Antibody Fv variants against a bacterial HTH cro/C1-type domain-containing protein

The site on this bacterial HTH cro/C1-type domain-containing protein poses a problem of mixed chemistry. Leucine and methionine side chains, which favor burial, lie among charged and polar groups on helices and loops. A binder has to cover the former while compensating the latter for any water it displaces.

Target sequence: MRTANEIVSKLKEHQPSTPSKWRENAEWRMANKPWLRYSQRIAMMMLDRMEELHMSQKQLAELMGCSQQYVSKVLKGQENLSLETLSKIERCLNLQIISEPVMV

Starting Fv, heavy-chain and light-chain variable domains: VH: QVQLVQSGAEVKKPGASVKVSCKASGYNFAVAFMHWVRQAPGQGLEWMGYIFPINDITKYNEKFKGKATMTSDTSASTAYMELSSLRSDDTAVYYCARQRLGNDSALDYWGQGTTVTVSS VL: DIVMTQSPSTLSASVGDRVTITCKASQSVEDYLAWYQQKPGKAPKLLISDASSLESGVPSRFSGSGSGTEFTLTISSLQPDDFATYFCQQDDDGTLTFGQGTKLEIK

This is the structural model for those sequences.
């Protein structure tokens, strides 16, 4: 699974010719949407399990009771996922994403 | 080798119920769709619904909602379809059929069929 | 509801003939279409998946083509074992619909 630093490095590699505006937008998103790293990690887990199971996006959408377009959107790692959606992902792909809270 | 073996023929009175079984072998039962398809005498094929056994997700043809109930027992690799309130026009051969993951169109293995006859 | 219409309903042909069976969908089904062969008293047998993919163990004289709303099953040189009823079937988000069938008879 990619770390936050690896994600930021990859984004910098593909930035446009106006780097200050593009960099500012990317940095704003990371600072203001800290949940995106979780969405991206979950999407990678989903892609890995779908490949292992040979499950298509069409079949996952059917099992989740949603559109294939929504599944595609989730797999891009940009959705703010509700607990309900996470529960469906866990059930449909036999994954563990949500666990018991731990006192640290 | 994939094999689907269904329960034997049934003769029922109108108003009764019947539960057809479909025992699977030769593949991972839990992570493939099991469909049910009926064929009335001299008629074509009619899709009834499916179950995905690992999580018991079902989808029914609207025509059979309230009529058919699809369940599975993953530990026995067996799917079930129960028909309630039988009528004479429920007389048909009922097939179970598998759709594997990664195939978005087709039912690749079929059971031998179970004949259900409803007569007064 | 997607309606699948096969033509012809009955087809008479001789051994060695090339036959074509057509299936039309009332709406686009992309390539989510399968073809089955059924002999009397037997379960259907899968021939073609994804409109054109030949199932393992099916003779190469069978082929499928088409996408969207029109599909064909072709048997290039009819054999005695090929006299049967043929069905197309579409998959629309997990809802399946079969065509009414085409009975292929010996002339």
């Amino acid at each position: 699974m990619r770390t936050a630093n690896e994600i930021v490095s990859k984004l910098k590699e593909h930035q446009p010719s106006t780097p200050s505006k593009w960099r500012e937008n990317a940095e704003w998103r990371m600072a203001n949407k800290p949940w995106l790293r979780y969405s991206q990690r979950i999407a990678m887990m989903m892609l890995d399990r779908m490949e292992e199971l040979h499950m298509s996006q069409k079949q996952l959408a059917e099992l989740m009771g949603c559109s294939q377009q929504y599944v595609s959107k989730v797999l891009k790692g940009q959705e703010n996922l509700s607990l309900e959606t996470l529960s469906k992902i866990e059930r449909c792909l036999n994954l563990q994403i949500i666990s018991e809270p731990v006192m640290v | 080798q994939v094999q689907l073996v269904q329960s034997g023929a049934e003769v029922k009175k109108p108003g009764a119920s019947v539960k057809v079984s479909c025992k699977a072998s030769g593949y991972n039962f839990a992570v493939a769709f099991m469909h049910w398809v009926r064929q009335a005498p001299g008629q074509g094929l009619e899709w009834m619904g499916y179950i995905f056994p690992i999580n018991d997700i079902t989808k029914y043809n609207e025509k059979f909602k309230g009529k058919a109930t699809m369940t599975s027992d993953t530990s026995a690799s067996t799917a079930y379809m129960e028909l309630s309130s039988l009528r004479s026009d429920d007389t048909a051969v009922y097939y179970c059929a598998r759709q594997r993951l990664g195939n978005d169109s087709a039912l690749d293995y079929w059971g031998q069929g179970t004949t259900v006859t409803v007569s007064s | 509801d997607i309606v699948m219409t096969q033509s012809p309903s009955t087809l008479s042909a001789s051994v060695g003939d090339r036959v074509t069976i057509t299936c039309k969908a009332s709406q686009s089904v992309e390539d989510y279409l399968a073809w089955y062969q059924q002999k009397p008293g037997k379960a259907p047998k899968l021939l073609i998946s994804d409109a054109s993919s030949l199932e393992s163990g099916v003779p190469s004289r069978f082929s499928g083509s088409g996408s969207g709303t029109e599909f064909t099953l072709t048997i290039s040189s009819l054999q005695p074992d090929d006299f049967a009823t043929y069905f197309c079937q579409q998959d629309d988000d997990g809802t399946l619909t079969f065509g009414q069938g085409t009975k292929l008879e010996i002339k």

Numbering is sequential along each chain and follows no antibody scheme. The structures and binding effects described here are plausible, but they are computed and have not been measured.

In the starting model, heavy-chain Phe33, Phe52 and Ile57 gather around target Leu63, while heavy-chain Tyr50 and Lys59 engage target Glu62. CDR-H3 follows the target loop from His54 to Ser56 and reaches Gln59, and the light chain meets target Lys58. Each variant is built on and compared with the working design, the best so far, which is initially the starting Fv.

(1) Heavy-chain Gly102Tyr, set against the working design, gives far weaker predicted binding. This CDR-H3 glycine hydrogen-bonds through its backbone to target Gln59 and to the backbone of target His54. Such a close approach probably leaves no room for an aromatic ring, although the variant cannot be placed reliably enough to show a clash.

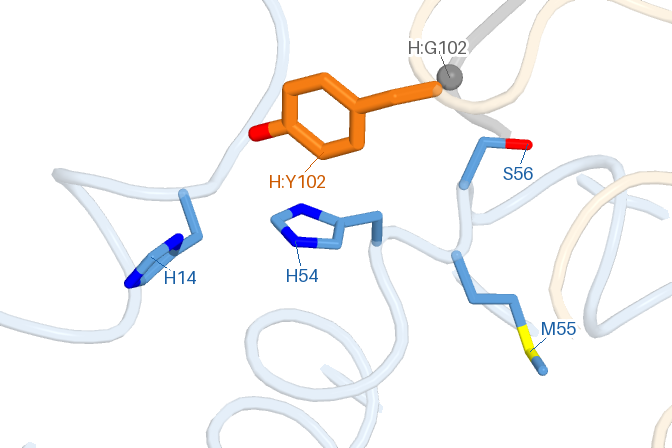
Heavy-chain Gly102Tyr, with the old side chain in gray, the new one in orange, and target His14, His54, Met55 and Ser56 in blue. The close-ups each come from a single predicted structure, whose polar contacts are dashed; the discussion ignores those that don't recur across predictions.

(2) The heavy-chain Asn55Asp/Leu101Glu variant is predicted to be a far worse binder than the working design. Asn55 in CDR-H2 rests against target Arg91, and Leu101 in CDR-H3 against target Met55. The variant has no dependable binding geometry. Placing a carboxylate at a nonpolar contact is a plausible cost, but the effects of the two mutations cannot be separated.

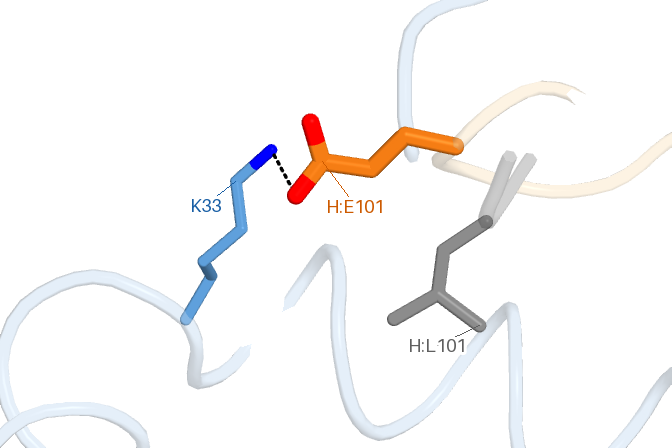
Heavy-chain Leu101Glu, shown with target Lys33.

(3) Benchmarked against the working design, heavy-chain Gly102Ala ranks far lower for predicted binding. Only a methyl group is added, yet the arrangement in which Gly102 bonds to target His54 and Gln59 gives way to an uncertain one. The loop may need either the small volume of glycine or a backbone conformation that other residues adopt poorly.

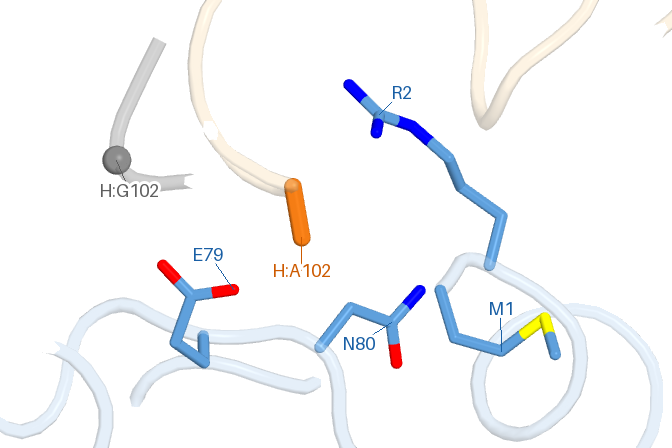
Heavy-chain Gly102Ala, shown with target Met1, Arg2, Glu79 and Asn80.

(4) With heavy-chain Phe33Asn/Ile57Phe, the modelled hold on the target is far looser than that of the working design. Phe33 in CDR-H1 lies against target Gln59 and Leu63, and Ile57 in CDR-H2 against target Leu63 and Arg91. No trustworthy complex emerges for the variant. Lost nonpolar surface at one position, added bulk at the other, or both could spoil the fit around Leu63.

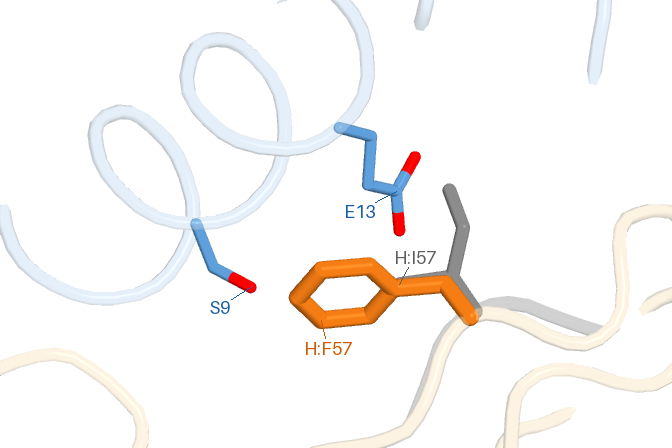
Heavy-chain Ile57Phe, shown with target Ser9 and Glu13.

(5) Carrying heavy-chain Phe52Val, the Fv is expected to attach much less firmly. The CDR-H2 phenylalanine contacts target Leu63. Valine is also hydrophobic but is probably too short to fill the same space, an inference that the poorly defined complex cannot confirm.

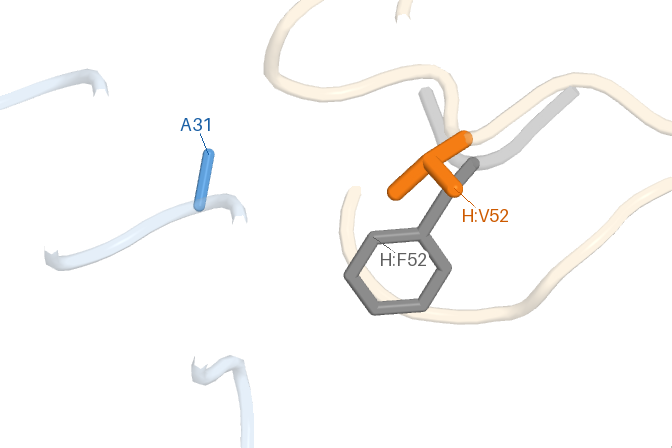
Heavy-chain Phe52Val, shown with target Ala31.

(6) For heavy-chain Leu101Phe/Gly102Ser, predicted binding gets much worse. The original pair covers target Met55 and hydrogen-bonds to target His54 and Gln59, whereas the new pair has no contacts that can be assigned with confidence. Variants 1 and 3 suggest that losing glycine would suffice, so the effect of phenylalanine remains open.

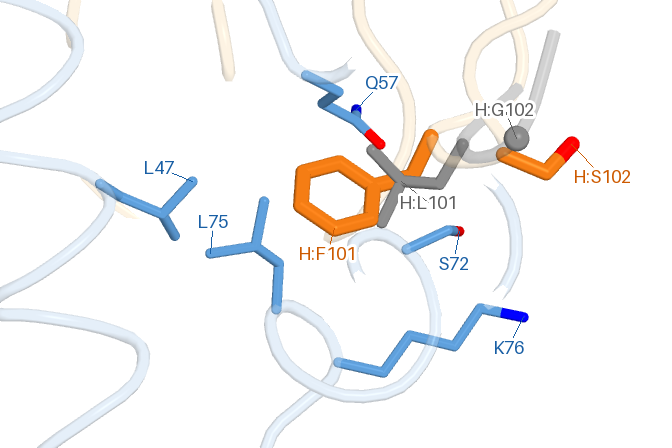
Heavy-chain Leu101Phe/Gly102Ser, shown with target Leu47, Gln57, Ser72, Leu75 and Lys76.

(7) Heavy-chain Val31Glu/Asn55Ser, set against the working design, gives stronger predicted binding. Val31 in CDR-H1 has no persistent target contact, whereas Glu31 reaches target Leu53. Ser55 keeps the contact of asparagine with target Arg91, adds a hydrogen bond to it from its own backbone, and bonds through its hydroxyl to the backbone of target Arg91 and Cys92. Heavy-chain Phe52, Ile54 and Ile57 also gain contact with target Met55, Leu53 and Cys92, respectively. The smaller serine may let CDR-H2 settle closer, although neither mutation is tested alone. Both are carried forward.

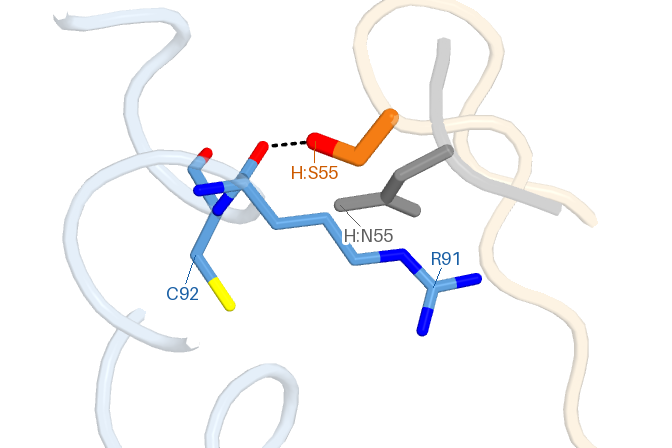
Heavy-chain Asn55Ser, shown with target Arg91 and Cys92.

(8) The light-chain Tyr32Ile variant is predicted to be a far worse binder than the working design. Tyr32 in CDR-L1 lies against target Lys58, and a flat ring is a good partner for the methylene chain of lysine. Branched isoleucine may fail to supply that surface, though its placement is uncertain.

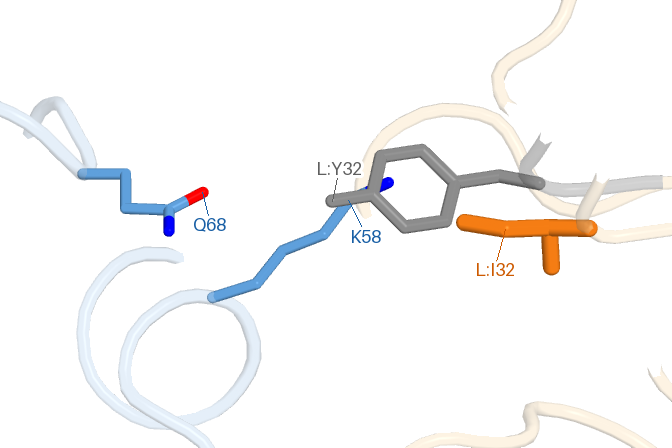
Light-chain Tyr32Ile, shown with target Lys58 and Gln68.

(9) Benchmarked against the working design, heavy-chain Leu101Trp ranks far lower for computed binding. Leu101 now contacts both target Leu53 and Met55, while the tryptophan variant finds no well-defined position on the target. The indole is probably too large for this patch and may displace the adjacent CDR-H3 backbone.

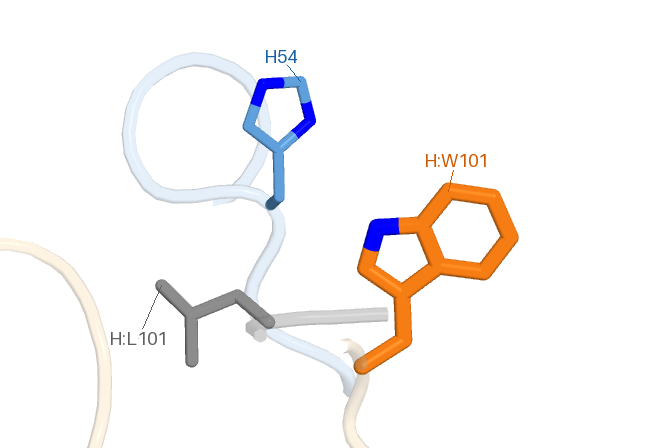
Heavy-chain Leu101Trp, shown with target His54.

(10) With heavy-chain Phe52Leu, the modelled hold on the target is far looser. Phe52 spans target Met55 and Leu63 in the working design, and leucine, like valine before it, yields no reliable complex. The two results suggest that the reach or flat shape of the ring matters beyond its hydrophobicity.

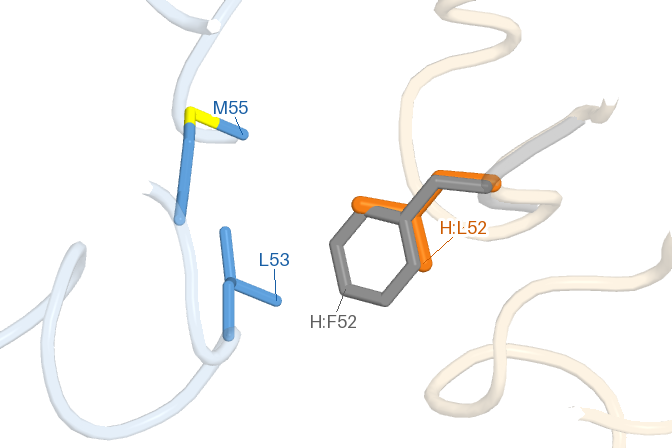
Heavy-chain Phe52Leu, shown with target Leu53 and Met55.

(11) Carrying heavy-chain Ile54Leu, the Fv is expected to attach much more firmly. Both isomers contact target Leu53 and Asn94 from CDR-H2, but with leucine the backbone of heavy-chain Asp56 gains a hydrogen bond to target Arg91. Moving the branch point away from the main chain may let the loop seat better, although the contacts only partly explain so large a gain. Leu54 joins the working design.

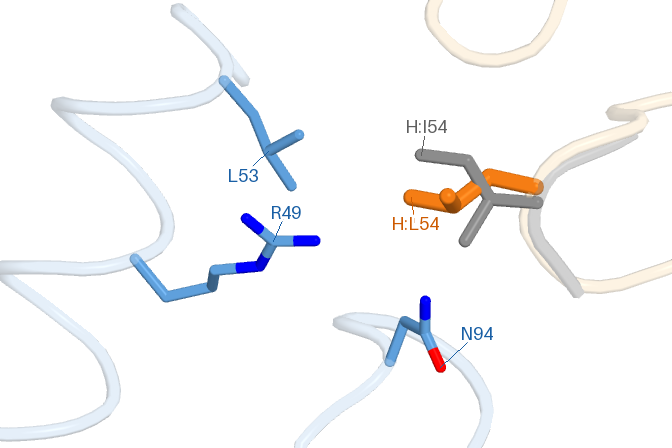
Heavy-chain Ile54Leu, shown with target Arg49, Leu53 and Asn94.

(12) For heavy-chain Asn103Thr, predicted binding gets worse. The backbone of Asn103 hydrogen-bonds to target Gln59, which threonine only grazes. The adjacent heavy-chain Asp104 also loses its hydrogen bond to target Ser56 and its contact with target Lys58. A β-branched residue plausibly reshapes this stretch of CDR-H3, showing how a side chain can matter even where the backbone makes the bond.

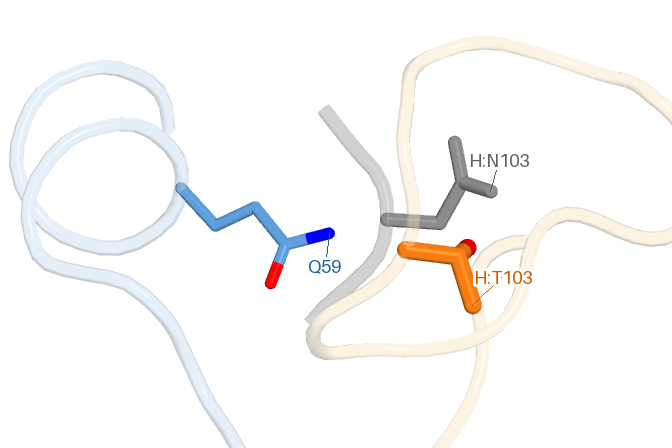
Heavy-chain Asn103Thr, shown with target Gln59.

(13) Heavy-chain Leu101Ile/light-chain Asp91Ser, set against the working design, gives far weaker predicted binding. Ile101 touches target His54 instead of Leu53 and Met55, and heavy-chain Arg100 loses its backbone hydrogen bond to target Gln59. In CDR-L3, the salt bridge from Asp91 to target Lys58 gives way to hydrogen bonds from the backbone of light-chain Ser91 and Asp92. Disturbed CDR-H3 packing is a likely cost, but this variant isolates neither mutation.

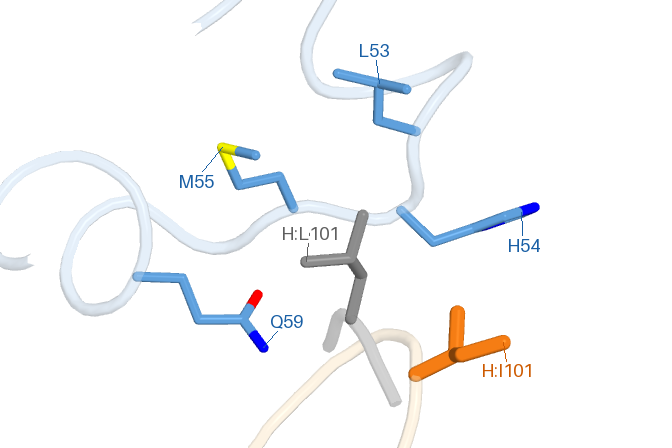
Heavy-chain Leu101Ile, shown with target Leu53, His54, Met55 and Gln59.

(14) The heavy-chain Leu54Thr/light-chain Tyr32Trp variant is predicted to be a worse binder than the working design. Tryptophan preserves the aromatic contact with target Lys58, while threonine keeps target Asn94 but loses Leu53. Heavy-chain Ser55 and Ile57 lose their interactions with target Cys92, and heavy-chain Asp56 its bond to target Arg91. These losses cluster in CDR-H2, which points toward the short, β-branched threonine without excluding a cost from tryptophan.

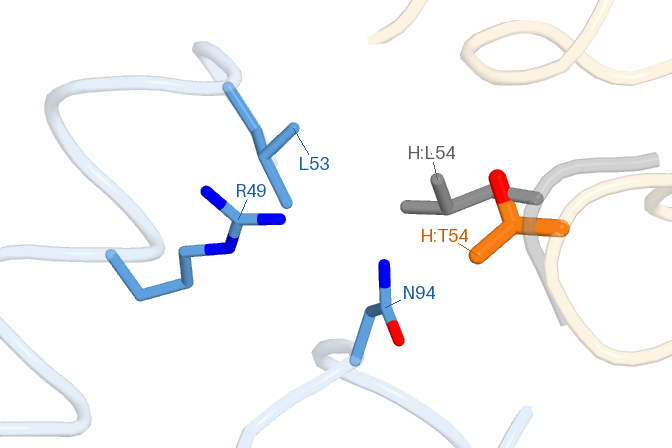
Heavy-chain Leu54Thr, shown with target Arg49, Leu53 and Asn94.

(15) Benchmarked against the working design, heavy-chain Ser55Arg ranks far lower for predicted binding. Arginine lies against target Arg91 and Asn94 and hydrogen-bonds to the latter, but the bonds from serine to target Arg91 and Cys92 disappear. Heavy-chain Leu54 also parts from target Leu53, and heavy-chain Asp56 loses its bond to Arg91. A long cationic side chain beside a target arginine probably pushes the loop out of place.

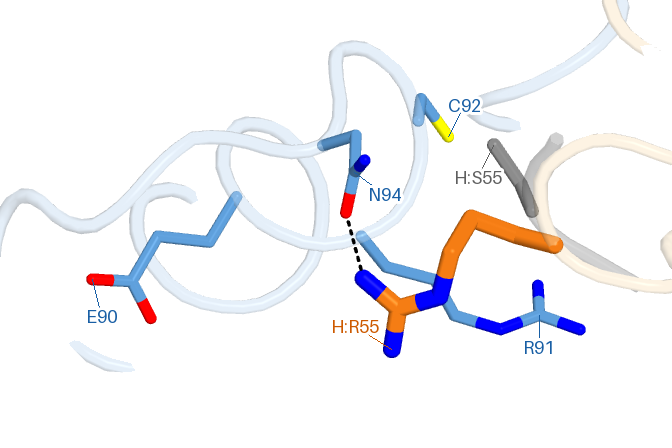
Heavy-chain Ser55Arg, shown with target Glu90, Arg91, Cys92 and Asn94.

(16) With light-chain Asp91Asn, the modelled hold on the target is firmer than that of the working design. The salt bridge to target Lys58 is lost and asparagine makes only marginal contact, but the backbone of light-chain Asp92 gains a hydrogen bond to that lysine. The contacts alone do not explain the gain. A neutral amide may cost less to desolvate than a carboxylate in this acidic loop, which would fit variant 13 if its loss arises mainly in the heavy chain. Asn91 is retained.

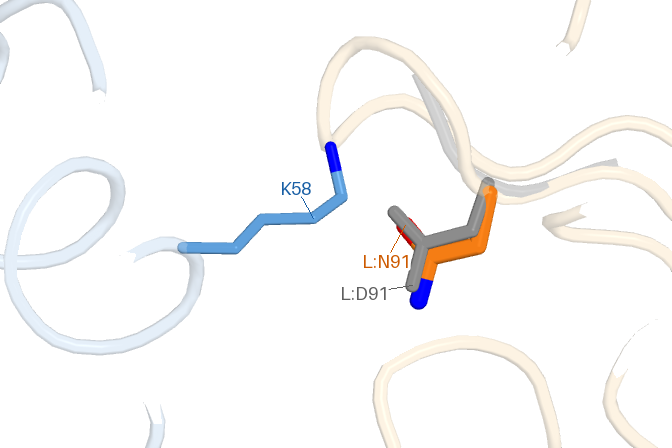
Light-chain Asp91Asn, shown with target Lys58.

The best design overall is variant 16, which combines heavy-chain Val31Glu/Ile54Leu/Asn55Ser with light-chain Asp91Asn. Its predicted binding is far better than that of the starting Fv, and its interface is modelled with confidence.

Final Fv: VH: QVQLVQSGAEVKKPGASVKVSCKASGYNFAEAFMHWVRQAPGQGLEWMGYIFPLSDITKYNEKFKGKATMTSDTSASTAYMELSSLRSDDTAVYYCARQRLGNDSALDYWGQGTTVTVSS VL: DIVMTQSPSTLSASVGDRVTITCKASQSVEDYLAWYQQKPGKAPKLLISDASSLESGVPSRFSGSGSGTEFTLTISSLQPDDFATYFCQQNDDGTLTFGQGTKLEIK

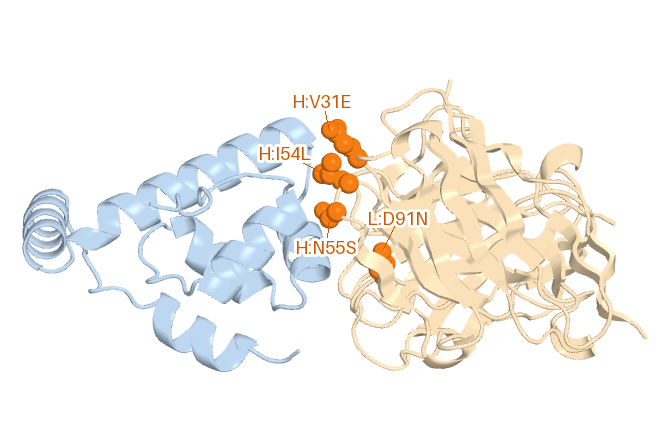
The whole final complex, with the target in pale blue, the Fv in pale orange and the side chains that differ from the start as orange spheres.

The predictions favor a binder that covers target Leu53, Met55 and Leu63 with nonpolar side chains of particular shapes: phenylalanine at heavy-chain 52 and leucine at heavy-chain 54 and 101. They disfavor smaller aliphatic residues at 52, tryptophan at 101 and, apparently, β-branching at 54. Heavy-chain Glu31, Phe33 and Ile57 complete this surface, although none is varied alone. Heavy-chain Tyr50 and Lys59, which are never varied, offer target Glu62 a hydrogen bond and a salt bridge.

Where the two backbones come close, the predictions favor small residues: glycine at heavy-chain 102, beside target His54, and serine at heavy-chain 55, beside target Arg91 and Cys92. Asparagine is preferred to threonine at heavy-chain 103, where the backbone meets target Gln59. At target Lys58, they favor an aromatic ring at light-chain 32, with tyrosine the best supported, and a neutral amide at light-chain 91 over a salt-bridging aspartate. Added bulk at the tight positions is predicted to be costly, whether arginine at heavy-chain 55 or as little as a methyl group at heavy-chain 102.